The starting design is an 89-residue helical minibinder that lays its second helix across the target, a recombinase family protein from the Rhizobium/Agrobacterium group.

Target sequence: MRPLGPIRAFLYARSASDKQIALAANANKQLQHLRAYAQKRSCIVIGEACDAAKSANRLSRPGLTMVMSGATCTPPTFDLLLATNPSRLARDFDLFETIVARLTKAGIKIGFAELSAELDGLDDMQEKLLAYHSWKQGGYSEER

Starting design: SAQDEKDKARIKKMANLLLAVLEKRGHRKIHHELQAIMDDAAQDDDSDPLETLQDIVDLLEKYKDVDPVLKIALKEFRRFFNKVRRRRQ

Predicted structure:
């Protein structure tokens, strides 16, 4: 984490549609929302990427590959990954956990614009994301 | 179509009830996957409610043995899936 500079955000979108016109519109709506969110939080946007709907269950997809490339640089090229909601990262929960684990290992924080204004701090967003992933070990029912 | 929008609204109502139950019972994995189906449907104005229903039925079939509530939900979503499918014949 860079202690004294502005937070460097990378914006990620995943379209719900593979139709060419709808794909662009869906991705643009997400990115527009994320740009406004980043500005409200005084982040600078250093990159944006998006993926098509058909790639939702694959780790190897063009937009996410751009994200991971920046995250795994030495030093990383950004501090915070922003997406509209968790399902933009993956529909499958196990893949979602894999993506989050890789970003966290690389020191990248993750924020979701739709979670609410109550997640104002970047550290608060990361803590709630980590709590979200660990709650099943706190005595909840099995998910099978 | 106007009928499709009515069908989407009913799917959303049914799914929101199930999401609340899944949250209360601590089924985070299933909750995430159901929410993801609904998120994709909401972002695509041209989404087909029959495809959304099929995705939900497939999800519930995958997890039906995890909690009895999921078998109940599966039955209700299958009923509505069949209703929508028959209307299109």
């Amino acid at each position: 984490m860079r202690p004294l500079g502005p937070i460097r955000a990378f914006l990620y979108a995943r379209s719900a549609s593979d139709k060419q016109i709808a794909l662009a519109a869906n991705a643009n709506k997400q990115l527009q929302h994320l740009r406004a969110y980043a500005q409200k939080r005084s982040c600078i946007v250093i990159g944006e990427a998006c993926d098509a709907a058909k790639s939702a269950n694959r780790l190897s997809r063009p937009g996410l590959t751009m994200v991971m490339s920046g995250a795994t640089c030495t030093p990383p090229t950004f501090d915070l990954l922003l997406a509209t909601n968790p399902s933009r990262l993956a529909r499958d929960f196990d893949l979602f956990e894999t993506i989050v684990a890789r970003l966290t290992k690389a020191g990248i924080k993750i924020g979701f614009a739709e979670l609410s204004a109550e997640l104002d701090g970047l550290d608060d967003m990361q803590e709630k994301l980590l709590a979200y992933h660990s709650w099943k070990q706190g005595g909840y029912s099995e998910e099978r | 179509s106007a009928q499709d929008e009515k069908d989407k609204a009913r799917i959303k109502k049914m799914a929101n009830l199930l999401l609340a139950v899944l949250e209360k019972r601590g089924h985070r994995k299933i909750h995430h996957e159901l929410q993801a189906i609904m998120d994709d449907a909401a972002q695509d104005d041209d989404s087909d409610p029959l495809e959304t229903l099929q995705d939900i039925v497939d999800l519930l079939e995958k997890y039906k043995d995890v909690d009895p509530v999921l078998k109940i939900a599966l039955k209700e979503f299958r009923r509505f899936f069949n209703k929508v499918r028959r209307r299109r014949q």

Near one end of that helix, binder K29, H32 and E33 gather around target F93. Farther along, binder D39, D40 and Q43 meet a polar, arginine-rich surface that includes target R14, S87, R88 and R91. All structures and changes in binding described here are computed from modelled interfaces, and none is measured. Replacements always refer to the binder, and each design is compared with the template, the best design up to that point.

The first design combines R25L and H32Q. R25 makes a backbone hydrogen bond with target S141, while H32 rests against target P86, F93 and F96 and hydrogen-bonds to the A90 backbone. The pair is disfavored by the calculation. The binder shifts, L25 has no stable partner, and Q32 retains only target F93, suggesting that glutamine fills this nonpolar site less well than a ring.

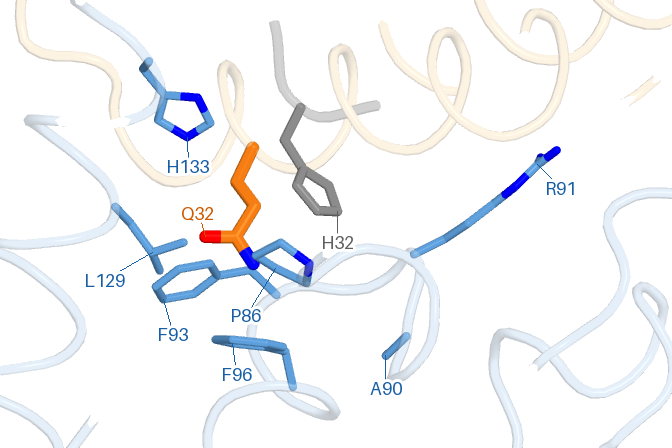
H32Q near target P86, F93 and F96, with the old side chain gray, the new one orange and target residues blue. Throughout, dashed lines are the polar contacts of just the one model drawn; the text counts only contacts that most of the models share.

D40F and Q43N come next. D40 forms salt bridges with target R14, R88 and R91, and Q43 hydrogen-bonds to target N26, Q30 and R88. Predicted affinity falls sharply. No reliable binding arrangement emerges, so new contacts cannot be read, but phenylalanine has no charge to offer the arginines.

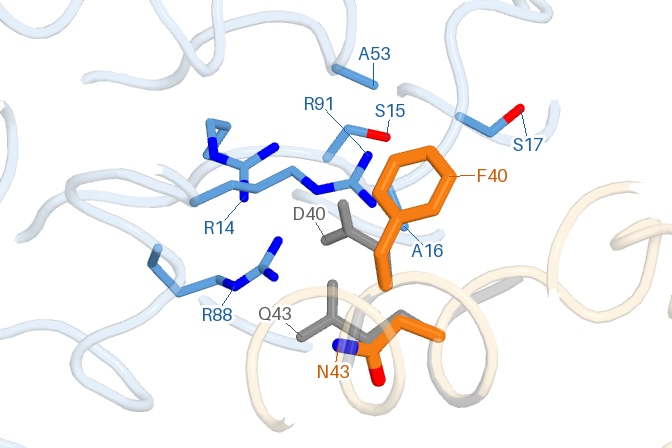
D40F and Q43N overlaid on the template's pose, near target R14, R88 and R91.

D40N, Q43S and D44N alter the same polar network, along with the loop residue that lies against target S17. Together they are predicted to destabilize the complex severely. The binder's placement is uncertain. Asparagine keeps the size of aspartate, so lost charge is a plausible cause, though the shortened residue 43 may contribute.

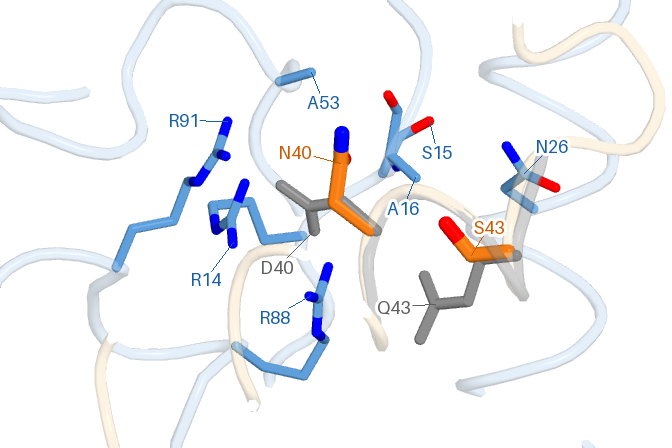
D40N and Q43S overlaid on the template's pose, near target R14, N26, R88 and R91.

A20G and E76A change residues with no persistent target contact, and H32F changes the histidine beside target P86, F93 and F96. The calculation strongly favors this design, which becomes the template. F32 keeps those neighbors and adds target L129, G20 grazes target Q137, and A76 stays clear. The pose adjusts, and binder K62 pairs with target D92. A nonpolar ring in a hydrophobic site is the likeliest explanation, although H32F is not tested alone.

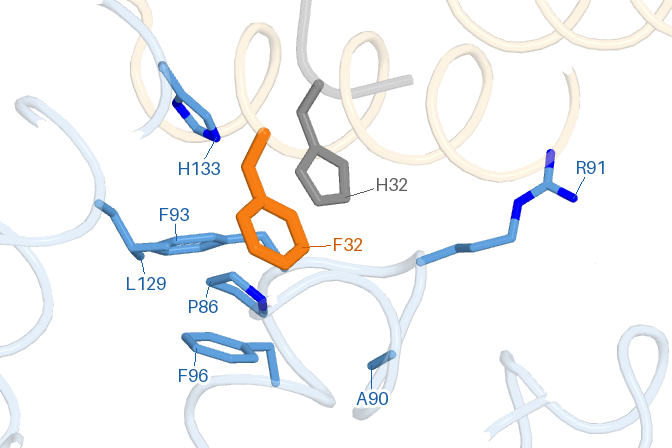
H32F among target P86, F93, F96 and L129.

In the new template, D39 hydrogen-bonds to target S87 and pairs with K136, and binder D55 pairs with target R91. With D39E and D55S, predicted affinity is essentially unchanged, and the template stays. E39 sits near the like charge of target E114, and S55 only brushes R91. The original salt bridges therefore seem dispensable.

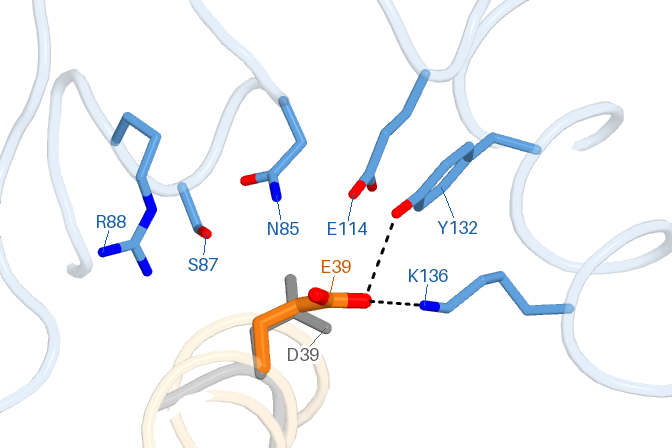
D39E near target S87, E114 and K136.

I37H, D40M and D46Q replace the arginine-bound aspartate and residues that lightly touch target R91 (I37) and K19 (D46). The combination is expected to hurt considerably. H37 remains marginal, and Q46 gains a backbone hydrogen bond with target K19. M40 lies against target A16, A53 and R91, but its salt bridges are gone, as is that of binder D55. Nonpolar contact appears to be a poor substitute for charge pairing here.

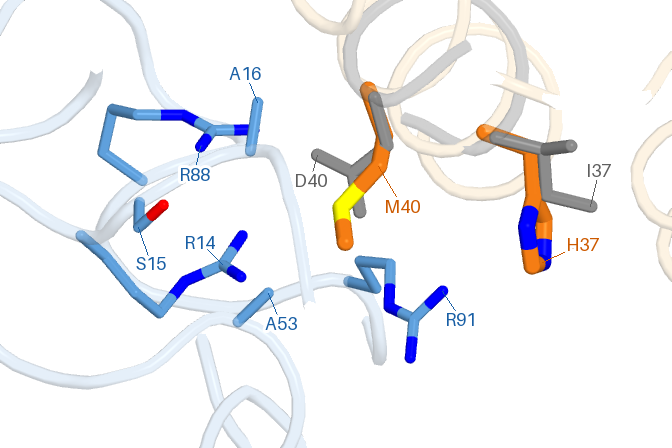
D40M and I37H near target R14, A16, A53 and R91.

Another design carries E23M, D40Y and K62R. E23 hydrogen-bonds to target S134, D40 engages the arginine cluster, and K62 pairs with target D92. The calculation heavily disfavors the result. M23 settles against target L130 and H133, Y40 leans on target R14, A16 and A53, and R62 has no lasting partner. Lost salt bridges at 40 and 62 probably outweigh the added packing.

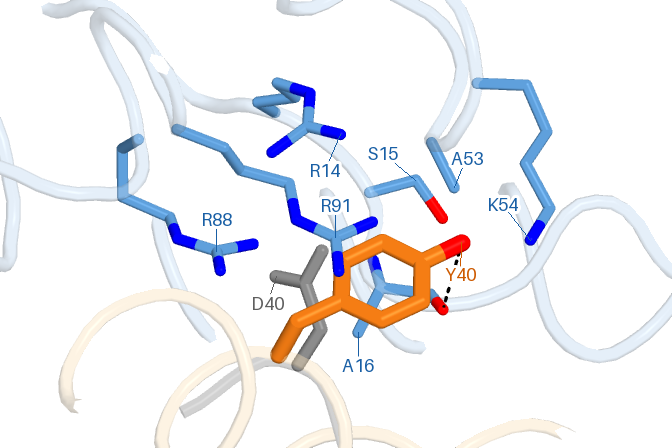
D40Y near target R14, A16 and A53.

K29Y replaces a lysine that lies along target F93 and pairs with D94, and D46L changes the loop residue grazing target K19. Predicted affinity falls. Y29 still meets target F93 but cannot form the salt bridge, and L46 makes no regular contact. Position 29 seems to benefit from a positive tip on a nonpolar stem.

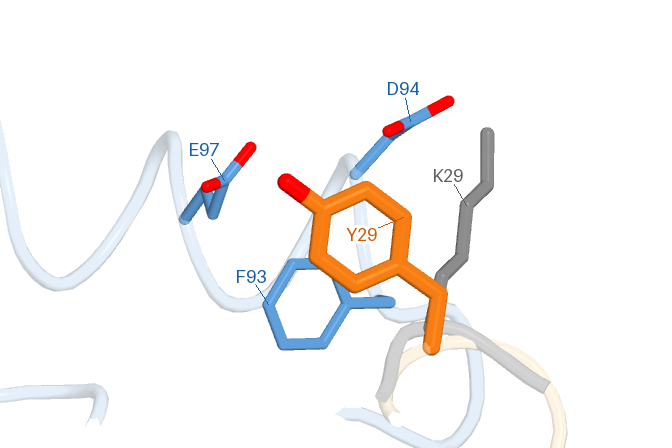
K29Y beside target F93 and D94.

E33H accompanies another change to the arginine-bound aspartate, D40L. E33 hydrogen-bonds to the backbone of target F93, despite lying close to the acidic D92. A large destabilization of the complex is predicted. The model settles on no dependable pose, consistent with leucine leaving the arginines unpaired, though the share due to E33H is unknown.

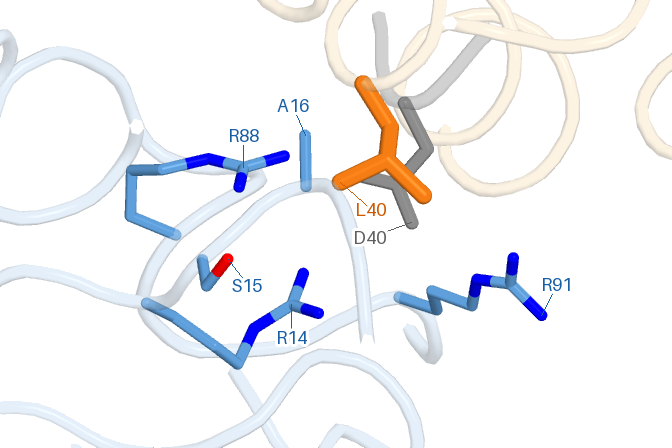
D40L near target R14, R88 and R91.

K29R and F32V alter the partner of target D94 and the ring seated among target P86, F93, F96 and L129. This pair is expected to hurt substantially. R29 keeps its contacts and adds a salt bridge with target E97. V32 touches target F93, L129, L130 and H133 but loses P86 and F96, so its shorter reach is the more probable cause.

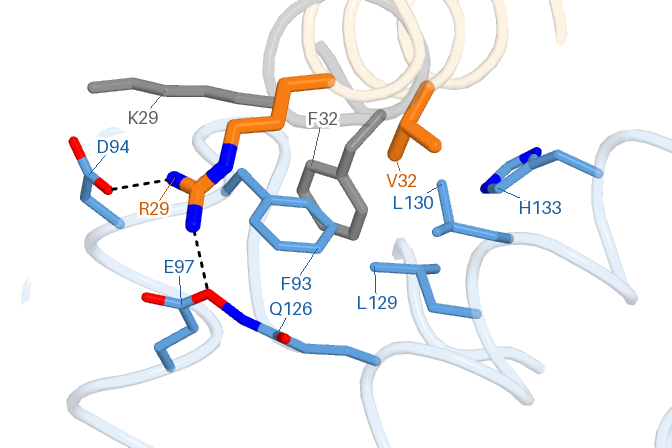
F32V and K29R near target F93, D94, E97 and L129.

E33K reverses the charge beside target D92 and F93, while D39E lengthens the partner of target S87 and K136. The design is disfavored by the calculation. E39 contacts target Y132 and K136, close to E114. K33 moves to target R91, giving up the hydrogen bond to F93, and binder K62 loses target D92. Since D39E was tolerated in an earlier combination, E33K is the likelier culprit: relieving an apparent repulsion can cost a useful hydrogen bond.

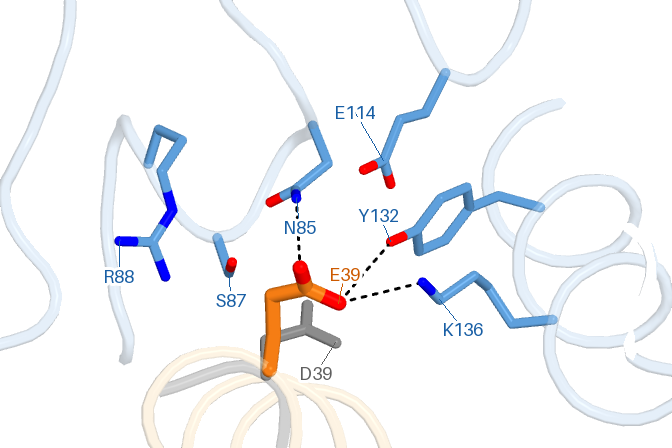
D39E near target E114, Y132 and K136.

L19K and H31L follow. L19 just reaches target Q137, and H31 both touches and hydrogen-bonds to target H133. Predicted affinity rises, and this design becomes the template. K19 remains peripheral, and L31 lies against target H133 without the hydrogen bond. Binder Q35 now contacts target K136, and binder D39 hydrogen-bonds to target Y132. Leucine may seat the helix better, but the replacements cannot be credited separately.

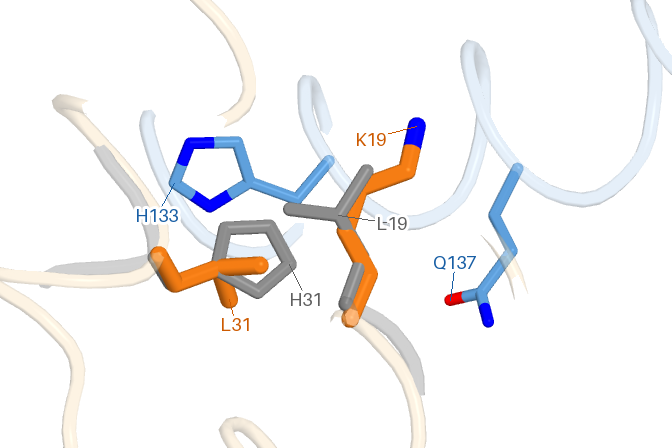
H31L and L19K beside target H133 and Q137.

L31Y, D39H and D40E change the residues facing target H133, the S87/Y132/K136 patch and the arginines, respectively. Predicted affinity drops steeply. Y31 still meets target H133 and E40 preserves the salt bridges, but the pose shifts, H39 turns to target N85 and E114, and binder Q35 leaves target K136. The larger side chains may displace the helix; keeping the charge at 40 is not enough in this combination.

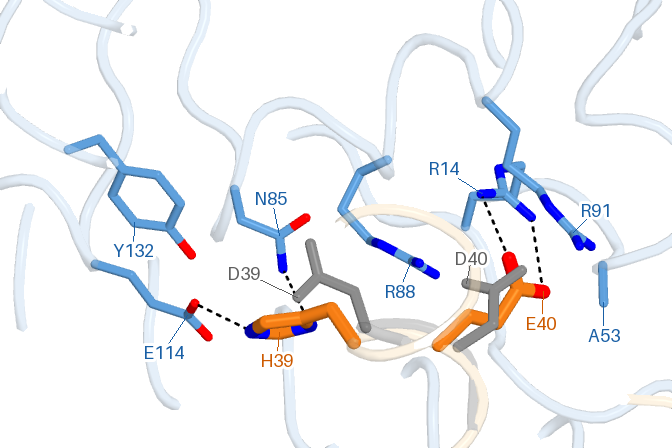
D40E and D39H near target R14, N85, R88, R91 and E114.

K19L restores the original residue beside target Q137, and D40Y again replaces the arginine-bound aspartate. The calculation disfavors this by a wide margin. L19 makes the same glancing contact. Y40 touches target A16 and A53 and hydrogen-bonds to the A16 backbone, while binder D39 loses target S87. The missing salt bridges probably dominate.

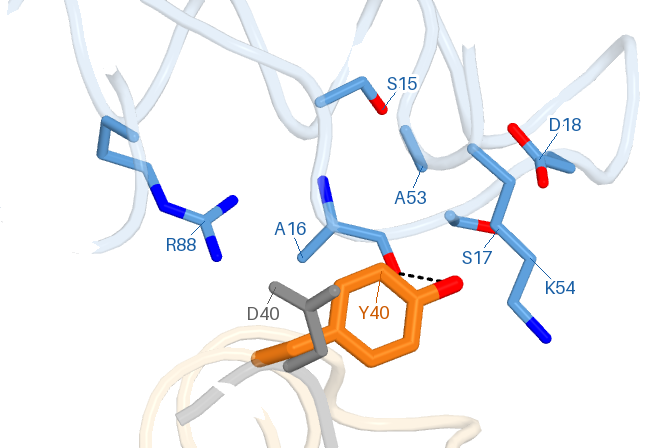
D40Y near target A16, A53 and R88.

F32M, A36P and Q43N alter the ring in the hydrophobic site, the alanine against target R91, and the residue making a backbone hydrogen bond with target N26. They are predicted to destabilize the complex greatly. N43 keeps that bond, and P36 touches target S87 and R91. M32 meets target F93, L129 and H133 but misses P86 and F96. Both the lost ring and the strain of proline within a helix could be responsible.

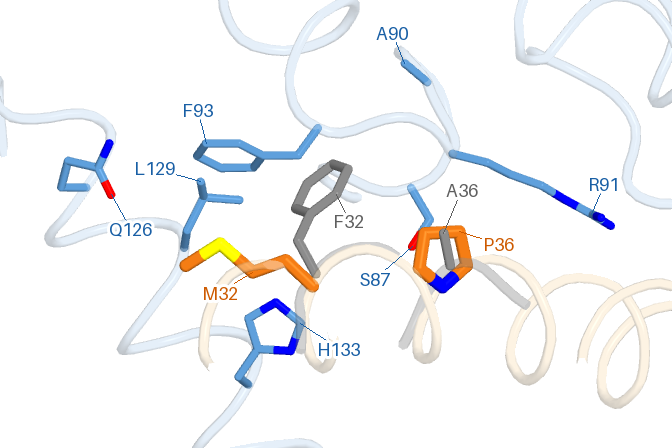
F32M and A36P near target S87, R91, F93 and L129.

G20A restores alanine at the edge of target Q137, and D39N neutralizes the residue bound to target S87, Y132 and K136. The calculation shows no clear preference, and the template is retained. A20 stays marginal, N39 keeps the hydrogen bonds to target S87 and Y132, and binder Q43 gains contact with target A16. Neither glycine at 20 nor charge at 39 appears essential.

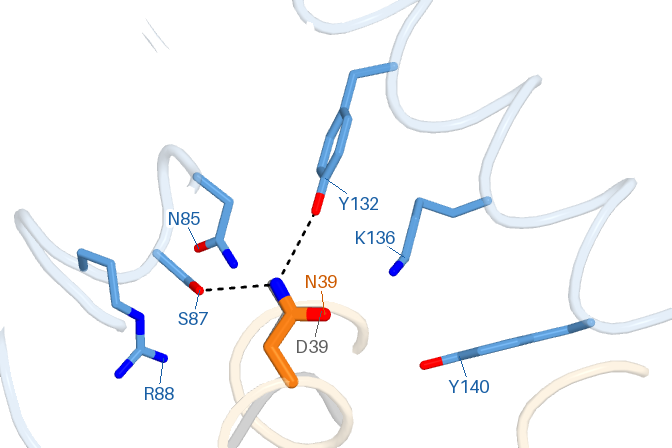
D39N near target S87, Y132 and K136.

L31Q and F32Q put amides in place of the leucine on target H133 and the ring among target P86, F93, F96 and L129. This is expected to hurt a great deal. Q31 still touches target H133, and Q32 contacts F93, L129 and H133. As with valine and methionine, target P86 and F96 are lost, again pointing to the value of a ring.

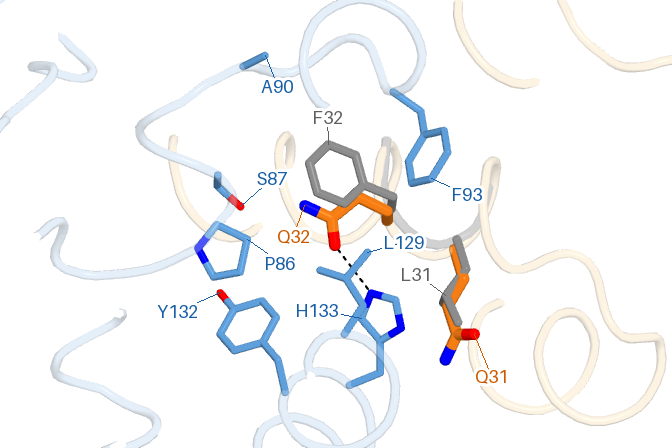
F32Q and L31Q near target P86, F93, L129 and H133.

F32K places a charge at that same hydrophobic site, and D55N neutralizes a partner of target R91. Predicted affinity falls markedly, and the binder cannot be positioned with confidence. Because serine at 55 was tolerated earlier, lysine among nonpolar neighbors is the more likely problem.

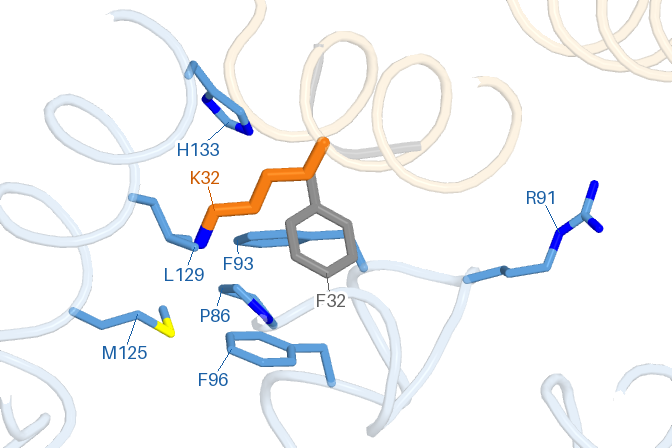
F32K overlaid on the template's pose, near target P86, F93, F96 and L129.

The best design overall carries L19K, A20G, H31L, H32F and E76A. Its interface is modelled with confidence, and the calculation strongly favors it over the starting design.

Final design: SAQDEKDKARIKKMANLLKGVLEKRGHRKILFELQAIMDDAAQDDDSDPLETLQDIVDLLEKYKDVDPVLKIALKAFRRFFNKVRRRRQ

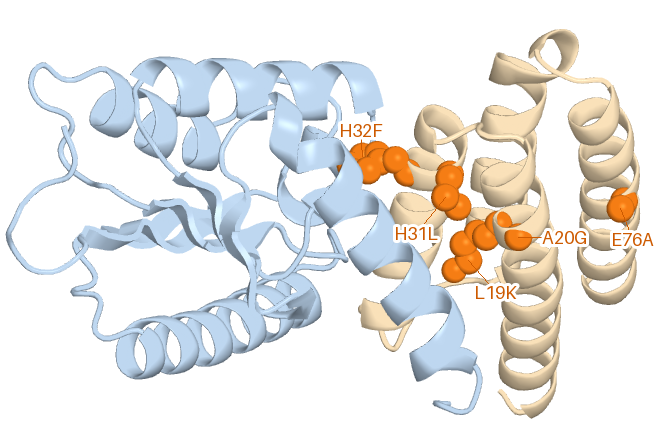
The whole final complex, with the target pale blue, the binder pale orange and side chains that differ from the start as orange spheres.

Against this target, the predictions favor a helix anchored at binder positions 32 and 40, with the caveat that every replacement was assessed alongside others. Position 32 does best with phenylalanine, which spans target P86, F93, F96 and L129. Position 40 does best with aspartate facing target R14, R88 and R91. Every design that changes it fares far worse, even the one with glutamate.

Around these anchors, the calculation favors a positive residue at 29 for target D94, glutamate at 33 for the backbone of target F93, and leucine at 31 against target H133. Binder A36, Q43 and K62 are prudent to keep, although their individual contributions are unresolved. Position 39 accepts aspartate, asparagine or glutamate in at least one combination, and the salt bridge at 55 seems optional. The predictions argue against small, flexible or charged side chains at 32, neutral or bulky ones at 40, and probably proline within the binding helix.